# Antibody changes against a Flavobacterium DUF3060 domain-containing protein

Target, a DUF3060 domain-containing protein from Flavobacterium: MLFYCWVTVILLNTMRINFINSTQTTLTNIKISGCGGGHIDKLESGESETVWVDITGDCSINIDYLSNGQRKEEGVAGYVTSTMGKKMKHNIGGKNEEK

Starting antibody Fv, numbered sequentially along each chain: VH: EVQLVESGGGLVQPGGSLRLSCAASGFTFSDFEMNWVRQAPGKGLEWVGEIVSYKGIVTTHYAESVKGRFTISRDDSKNSLYLQMNSLKTEDTAVYYCARDEEGLGTRIRVSEYTMPWGQGTTVTVSS VL: DIVMTQTPLSLSVTPGQPASISCKSSQSLLYSNESDYLNWVLQKPGQSPQRLIYEASNRDSGVPDRFSGSGSGTDFTLKISRVEAEDVGVYYCMQDSSPLTFGQGTKLEIK

Folding the sequences together gives this model.
Amino acid sequence: MLFYCWVTVILLNTMRINFINSTQTTLTNIKISGCGGGHIDKLESGESETVWVDITGDCSINIDYLSNGQRKEEGVAGYVTSTMGKKMKHNIGGKNEEK
Amino acid sequence: EVQLVESGGGLVQPGGSLRLSCAASGFTFSDFEMNWVRQAPGKGLEWVGEIVSYKGIVTTHYAESVKGRFTISRDDSKNSLYLQMNSLKTEDTAVYYCARDEEGLGTRIRVSEYTMPWGQGTTVTVSS
Amino acid sequence: DIVMTQTPLSLSVTPGQPASISCKSSQSLLYSNESDYLNWVLQKPGQSPQRLIYEASNRDSGVPDRFSGSGSGTDFTLKISRVEAEDVGVYYCMQDSSPLTFGQGTKLEIK
């Protein structure tokens, strides 16, 4: 019996994070760390991009990035466990950056 | 201009199978995650499952009530989403909607362009 | 999983009067920088659902300003400042911080 061994592709222990640049500046070299890694080259003001982050146990998700030539860091999630593709949004630099 | 049109609903006996289709137009279909949501007669909305593509790997997630019986697939070349329903039960009787996620998958999107369009639904009736 | 609880389940309102619908989630929907994964969806009679509010307080394009969302964390409110006949239908809160889940719905009727 070599019929088609269908396997539902399941991303075990992943999180989908929509990163939103709600600041007034272009952000570059956005690096995701702490759990699984990820990278976004550039987000202009008002742009977003979704990154899948592998969760490899109890961990924290952080980012660092360049804003106006200055490196900045911030936390995304402070305690993360297996979530089976849970979605979340993160406003880089916080929502209040528009005002 | 964004449209989602479901089809393939009908009357089927318990234990039977049915395949639903969702035809998409007015946007770049391959950029978005897609969901199936259903509504039993006189009841509220219930999520059925989702399909995403990440780095060329297709991933699906299902509500516990349908896991193992339903399969979501997509054909980006045809701008189409599918729901294969097997081992149907009377409790699967519902209107089935496809809905687009507001965020693009791995694609830059302007936040001012966020929307979550729904199709008009297709009716599945599971009855002896 | 996240349970969404709406109150009231039914609401009858005289045209021109305000209406208010509450939604509670079993877990906080707030992320660390004040984004809440809470949406309000309206299903008018005989129609498919349509989203009205995203991130707790942001109106979708084309949604009248008489609709407003508020709240954060676990407690959310949808308000309609002046109910119109076209507002009849079932209102659902919906969370999208994980696979979508919905409240039970609040049926709005005109008296």
């Amino acid at each position: 019996m070599l019929f088609y061994c269908w396997v539902t592709v399941i991303l075990l222990n992943t999180m989908r994070i929509n990163f939103i640049n709600s600041t007034q500046t272009t952000l570059t070299n956005i690096k995701i760390s702490g759990c699984g890694g990820g990278h976004i080259d550039k987000l202009e003001s008002g742009e977003s991009e979704t990154v899948w982050v592998d969760i490899t146990g109890d961990c924290s998700i952080n980012i660092d990035y360049l804003s106006n030539g200055q490196r900045k860091e911030e936390g995304v999630a402070g305690y993360v466990t297996s979530t089976m593709g849970k979605k979340m949004k993160h406003n880089i630099g916080g929502k209040n950056e528009e005002k | 201009e964004v449209q989602l049109v479901e089809s393939g609903g009908g009357l089927v006996q318990p234990g039977g199978s049915l395949r639903l289709s969702c035809a998409a137009s007015g946007f770049t279909f391959s950029d978005f995650e897609m969901n199936w949501v259903r509504q039993a007669p006189g009841k509220g909305l219930e999520w059925v499952g989702e399909i995403v593509s990440y780095k060329g790997i297709v991933t699906t997630h299902y509500a516990e009530s349908v896991k193992g019986r339903f399969t979501i697939s997509r054909d980006d070349s045809k701008n189409s989403l599918y729901l294969q329903m097997n081992s149907l039960k009377t409790e699967d009787t519902a209107v089935y909607y496809c809905a687009r996620d507001e965020e693009g998958l791995g694609t830059r999107i302007r936040v001012s362009e966020y929307t979550m369009p729904w199709g008009q639904g297709t009716t599945v009736t599971v009855s002896s | 999983d996240i349970v969404m609880t709406q109150t009231p389940l039914s609401l009858s309102v005289t045209p021109g009067q305000p209406a208010s619908i509450s939604c509670k989630s079993s877990q906080s929907l707030l992320y660390s920088n004040e984004s809440d994964y809470l949406n309000w969806v309206l299903q008018k009679p005989g129609q498919s659902p349509q989203r009205l509010i995203y991130e707790a307080s942001n109106r979708d394009s084309g949604v009248p300003d008489r609709f407003s969302g508020s709240g954060s964390g676990t407690d959310f409110t949808l308000k309609i400042s002046r109910v119109e006949a076209e507002d009849v239908g079932v209102y659902y809160c919906m969370q999208d911080s994980s696979p979508l889940t919905f409240g039970q719905g609040t049926k709005l009727e005109i008296k």

Every structure here, like every gain, loss and tie, is computed rather than measured.

## The light and heavy chain loops

In round 1, light S32D in CDR-L1 leaves predicted binding about the same. The antibody cannot be placed reliably with either serine or aspartate, so contacts offer no explanation. The starting design remains the current lead.

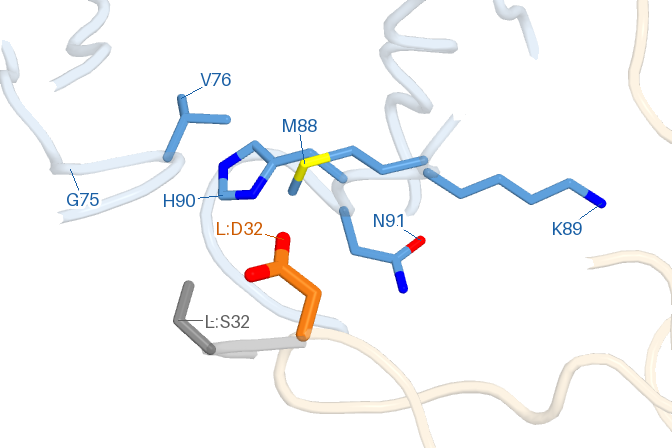
Light S32D near target M88, K89, H90 and N91, with the old side chain gray, the new one orange and target residues blue. Only one of the repeated predictions is pictured each time, with dashes for its possible hydrogen bonds; the text goes by what most predictions agree on, which may be fewer bonds.

Round 2 combines heavy Y54K, heavy E103I and light S97L, and is roughly level by the score. A binding position does emerge, with heavy K54 against target W52, heavy I103 against target N18, T50 and K89, and light L97 against target K86. These contacts bring no clear advantage, and the changes are dropped.

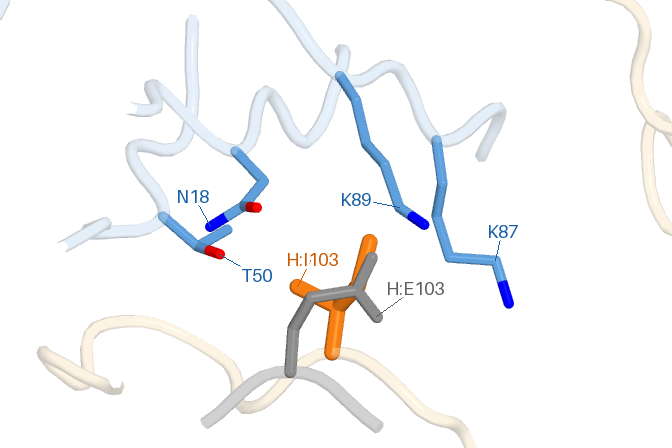
Heavy E103I beside target N18, T50, K87 and K89.

Light Y37F, in round 3, is expected neither to help nor to hurt. It removes a hydroxyl from CDR-L1, but neither version gives a dependable complex to interpret. It is not kept.

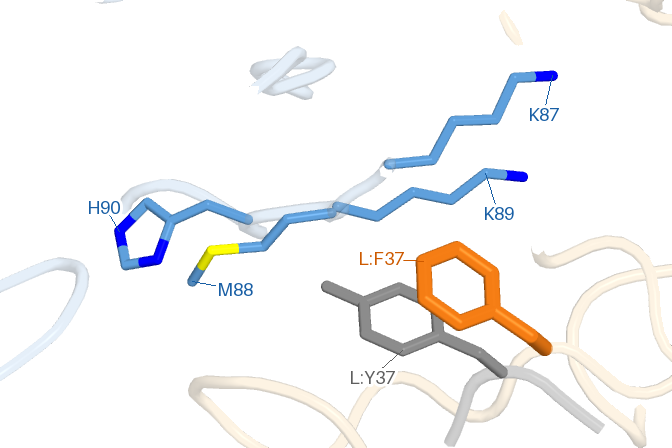
Light Y37F with target K87, M88, K89 and H90.

Round 4 brings heavy Y114W, light S32G and light S97L, and yields a better predicted binder. Where the starting placement is uncertain, heavy W114 in CDR-H3 now lies against target I20, S48 and K89 and hydrogen-bonds to that serine. Light G32 only grazes target M88, as light L97 does target K86. Tryptophan's broad ring and NH donor plausibly suit this partly polar patch, though no single change can be credited. All three enter the current lead.

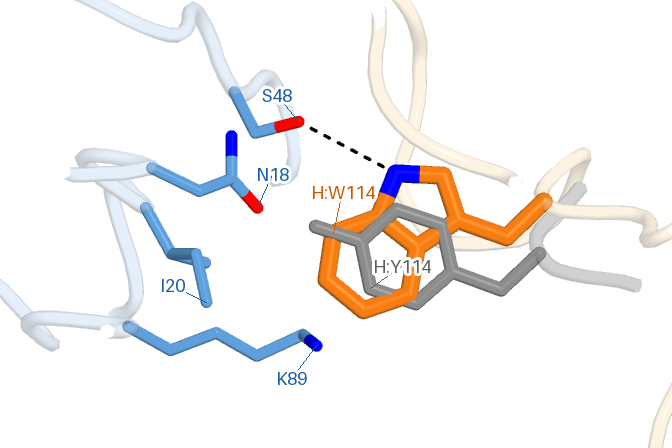
Heavy Y114W among target N18, I20, S48 and K89.

## Around the target strand from K87 to N91

In round 5, light N33A is predicted to impair binding. The asparagine rests on target H90 and N91 and hydrogen-bonds to the latter's backbone. Alanine has no amide to make that bond, which may be why the placement becomes uncertain.

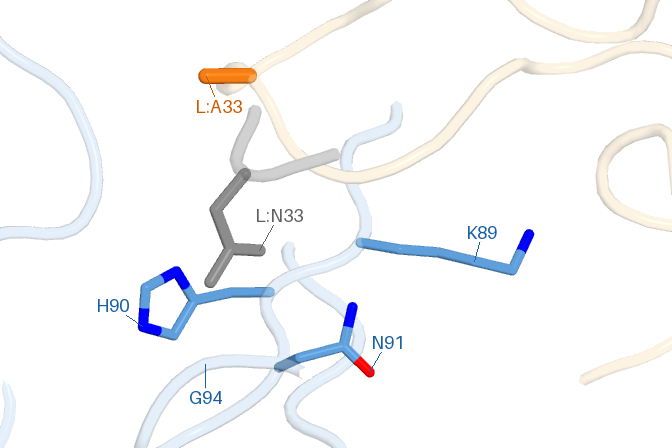
Light N33A, overlaid on the earlier design's pose, near target K89, H90 and N91.

Light Y31F, in round 6, is inferior by the score. The tyrosine lies against target K86 and M88, whereas the phenylalanine variant has no reliable placement. The hydroxyl seems to matter, but the contacts do not show why.

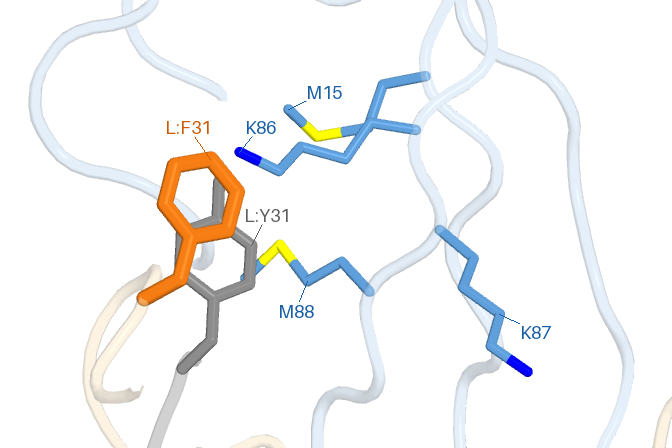
Light Y31F beside target M15, K86, K87 and M88.

Round 7 makes heavy W114E, which is expected to hurt. The ring covering target I20, S48 and K89 is gone, and the complex becomes ill defined. A negative charge near the lysine apparently cannot replace that packing.

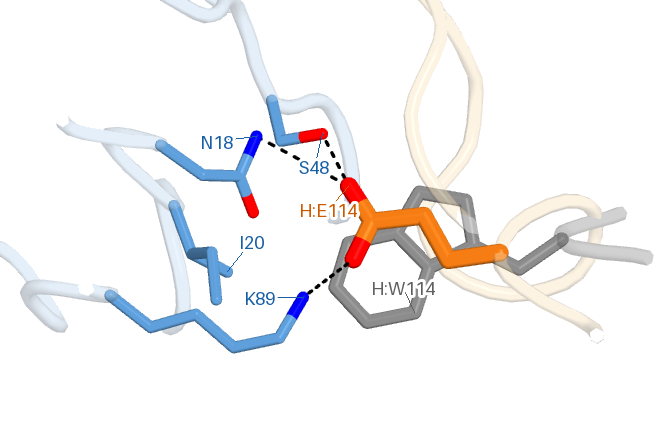
Heavy W114E with target N18, I20, S48 and K89.

Heavy Y54L, light N33Q and light Y37W together give a poorer predicted binder in round 8. In the current lead, heavy Y54 meets target T14 and W52, light N33 bonds to the target N91 backbone, and light Y37 rests on target M88 and K89, bonding to the lysine's backbone. Resizing these side chains leaves no trustworthy placement, and their effects cannot be separated.

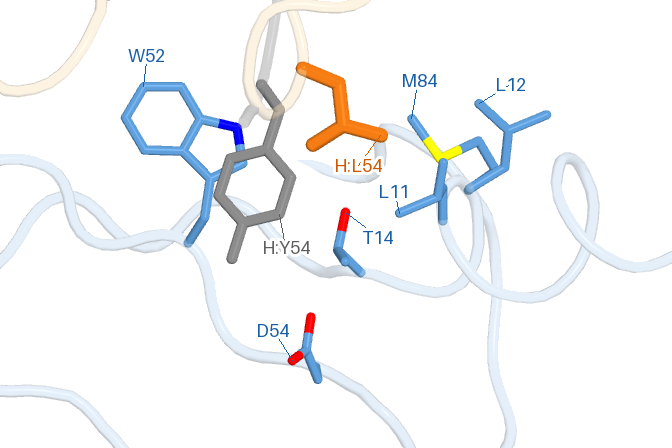
Heavy Y54L near target L11, T14 and W52.

## The target's basic side chains

In round 9, light E34K is predicted to impair binding. The glutamate lies along target K95 and hydrogen-bonds to it through its own backbone, while the new lysine hardly reaches it. Repulsion between like charges is a likely cause.

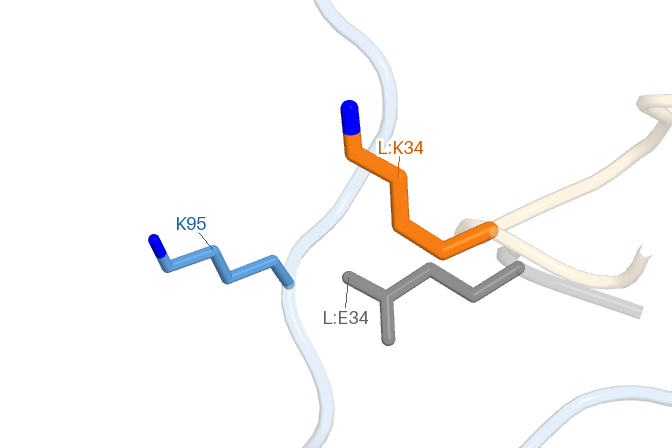
Light E34K beside target K95.

Round 10 joins heavy E33A, E103P and W114R, and is inferior by the score. The changes remove heavy E33's salt bridge to target R16, replace heavy E103 where it meets target N18, and put a positive charge where the tryptophan touches target K89. Any of these could account for the now uncertain placement.

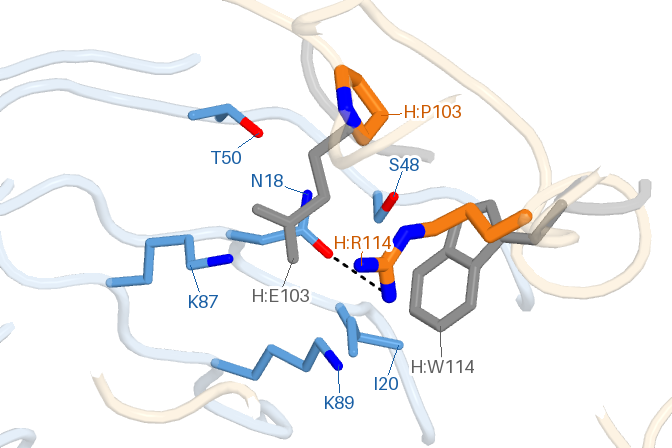
Heavy W114R and E103P with target N18, I20, S48 and K89.

Heavy D101R, light G32D and light L97T, in round 11, are expected to hurt. Heavy D101 forms a salt bridge with target K87, while the light residues only brush target M88 and K86. The variant cannot be positioned reliably. Charge reversal is a reasonable suspect, but it is not tested alone.

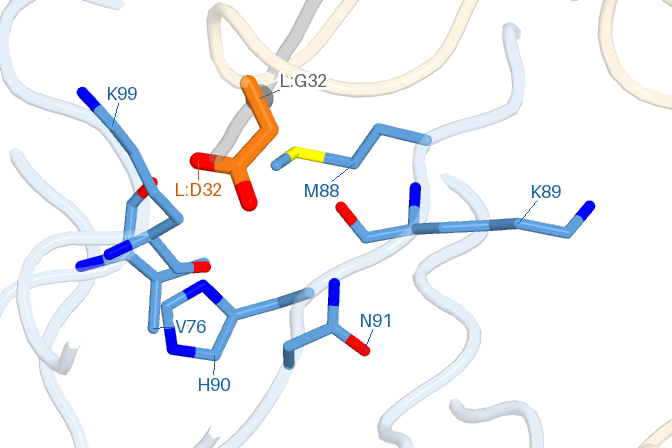
Light G32D near target M88, K89, H90 and N91.

In round 12, light S35N is predicted to improve binding. Serine scarcely reaches target K89 and N91, whereas asparagine packs against the former and hydrogen-bonds to the latter. The longer polar side chain seems to close a gap, and it joins the current lead.

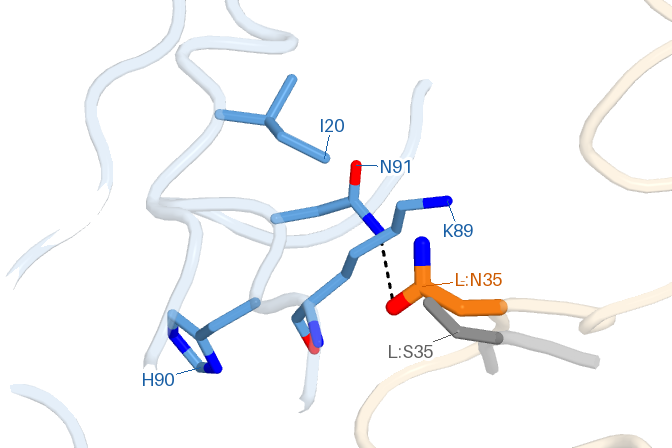
Light S35N with target I20, K89, H90 and N91.

## CDR-H3 and the target's acidic patch

Heavy R108G gives a poorer predicted binder in round 13. The arginine forms salt bridges with target D41 and E49, bonds to the target K42 backbone and lies across target L43 and E47. Glycine merely skims target S48 and E49, so the cost probably reflects both lost charge pairing and lost packing.

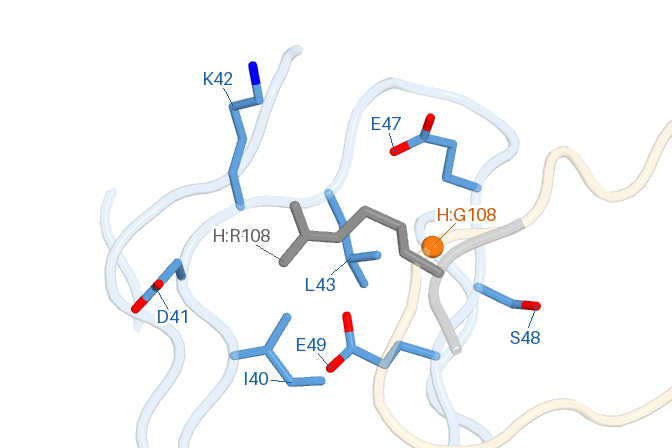
Heavy R108G among target D41, K42, L43, E47 and E49.

Round 14, with heavy Y54K, G104P and R108P, is inferior by the score. Heavy K54 keeps contact with target W52 but loses target T14, and heavy P104 grazes target T50 much as glycine does. Heavy P108 rests on target E49 without the arginine's salt bridges. That loss echoes round 13, although the other changes may contribute.

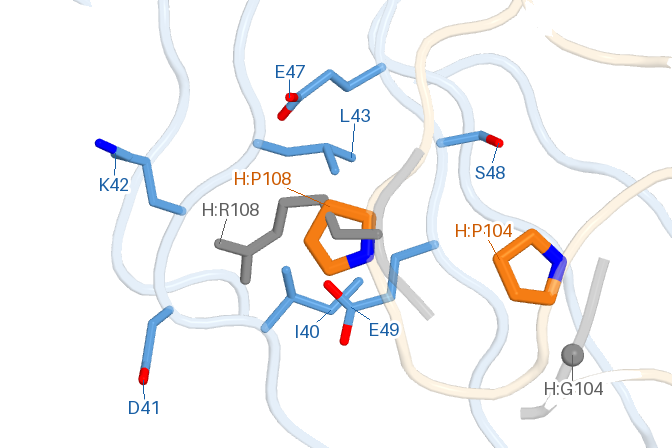
Heavy R108P and G104P with target D41, L43, E47 and E49.

## CDR-L1 and CDR-H2

In round 15, heavy T59V, light E34L and light Y37I make a far poorer predicted binder. Heavy V59 gains contact with target L11, and heavy E33 gains a salt bridge to target K87. However, light L34 and I37 touch target K95 and K89, respectively, without the earlier hydrogen bonds, and light N35 no longer packs against target K89. The CDR-L1 losses may outweigh the gains.

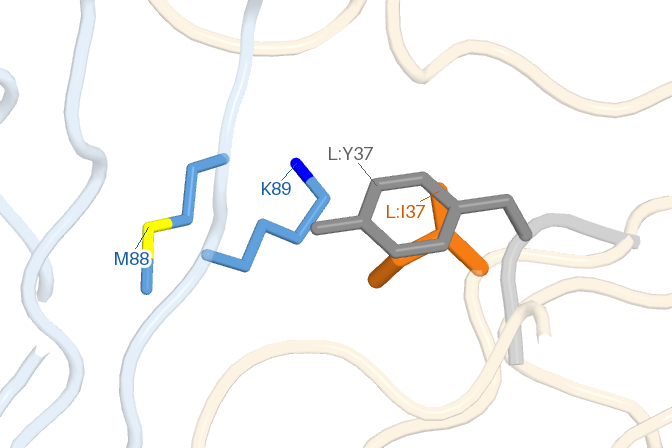
Light Y37I beside target M88 and K89.

Round 16 tries light Y37F on the current lead, and it is expected to help. The hydroxyl's bond to the target K89 backbone disappears, but the ring's packing spreads from that lysine to target K87 and M88 as well. Light Y31 gains a backbone-to-backbone bond with target K89, the heavy G104 backbone bonds to target T50, and heavy D101 switches its salt bridge from target K87 to R16.

The interface appears to resettle, and the change is kept. Its neutral result in round 3 suggests that the benefit depends on the changes adopted since.

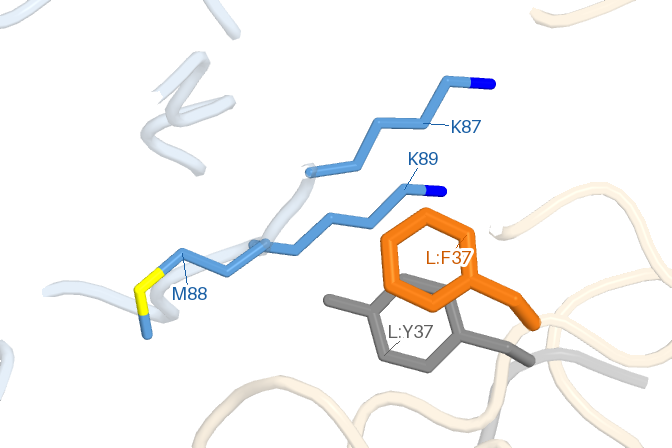
Light Y37F with target K87, M88 and K89.

Heavy Y54K, heavy G104P and light D36N, in round 17, are predicted to impair binding greatly. Beforehand, heavy Y54 rests on target W52, the heavy G104 backbone bonds to target T50, and light D36 has no lasting contact. Afterward, no dependable placement remains. Proline restricts the backbone and lacks an NH, so it may disturb that bond, but its effect is not isolated.

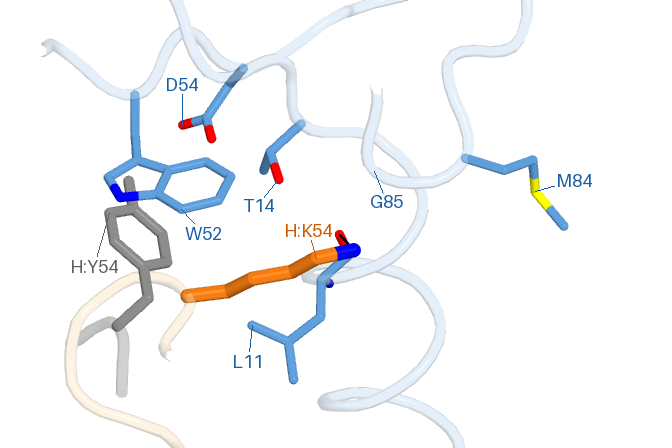
Heavy Y54K near target L11, T14, W52 and D54.

## The whole interface

The best design comes from round 16 and carries heavy Y114W with light S32G, S35N, Y37F and S97L. It is a far better predicted binder than the start, with moderate confidence in its modelled interface.

Its sequence: VH: EVQLVESGGGLVQPGGSLRLSCAASGFTFSDFEMNWVRQAPGKGLEWVGEIVSYKGIVTTHYAESVKGRFTISRDDSKNSLYLQMNSLKTEDTAVYYCARDEEGLGTRIRVSEWTMPWGQGTTVTVSS VL: DIVMTQTPLSLSVTPGQPASISCKSSQSLLYGNENDFLNWVLQKPGQSPQRLIYEASNRDSGVPDRFSGSGSGTDFTLKISRVEAEDVGVYYCMQDLSPLTFGQGTKLEIK

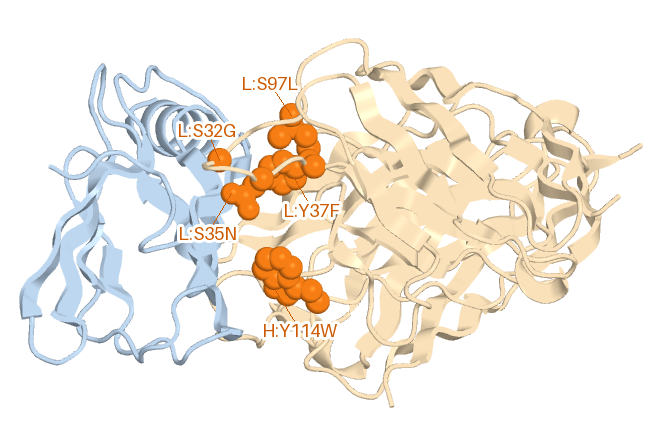
The final complex, with the target pale blue, the binder pale orange and side chains that differ from the start as orange spheres.

Along target K86 to N91, the predictions favor aromatic rings and amides: tyrosine at light 31, asparagines at light 33 and 35, and, in this setting, phenylalanine at light 37. Tryptophan at heavy 114 suits the patch of target I20, S48 and K89. Heavy V52 and Y54 cover target W52, while the CDR-H3 backbone bonds to target G46, S48 and T50.

They also favor complementary charges. Acidic heavy E33 and D101 face target R16, heavy E102 and light E55 face target K89, and light E34 faces target K95. Heavy R108 packs against target L43 and E47, and heavy R110 pairs with target E44 and E47. Of these charged positions, only light 34 and heavy 108 are tested alone.

The predictions argue against lysine at light 34, glutamate at heavy 114, and stripping away the light N33 amide, the light Y31 hydroxyl or the heavy R108 side chain. Prolines in CDR-H3 and aliphatic replacements at light 34 and 37 also look unfavorable, though that evidence comes only from combined changes.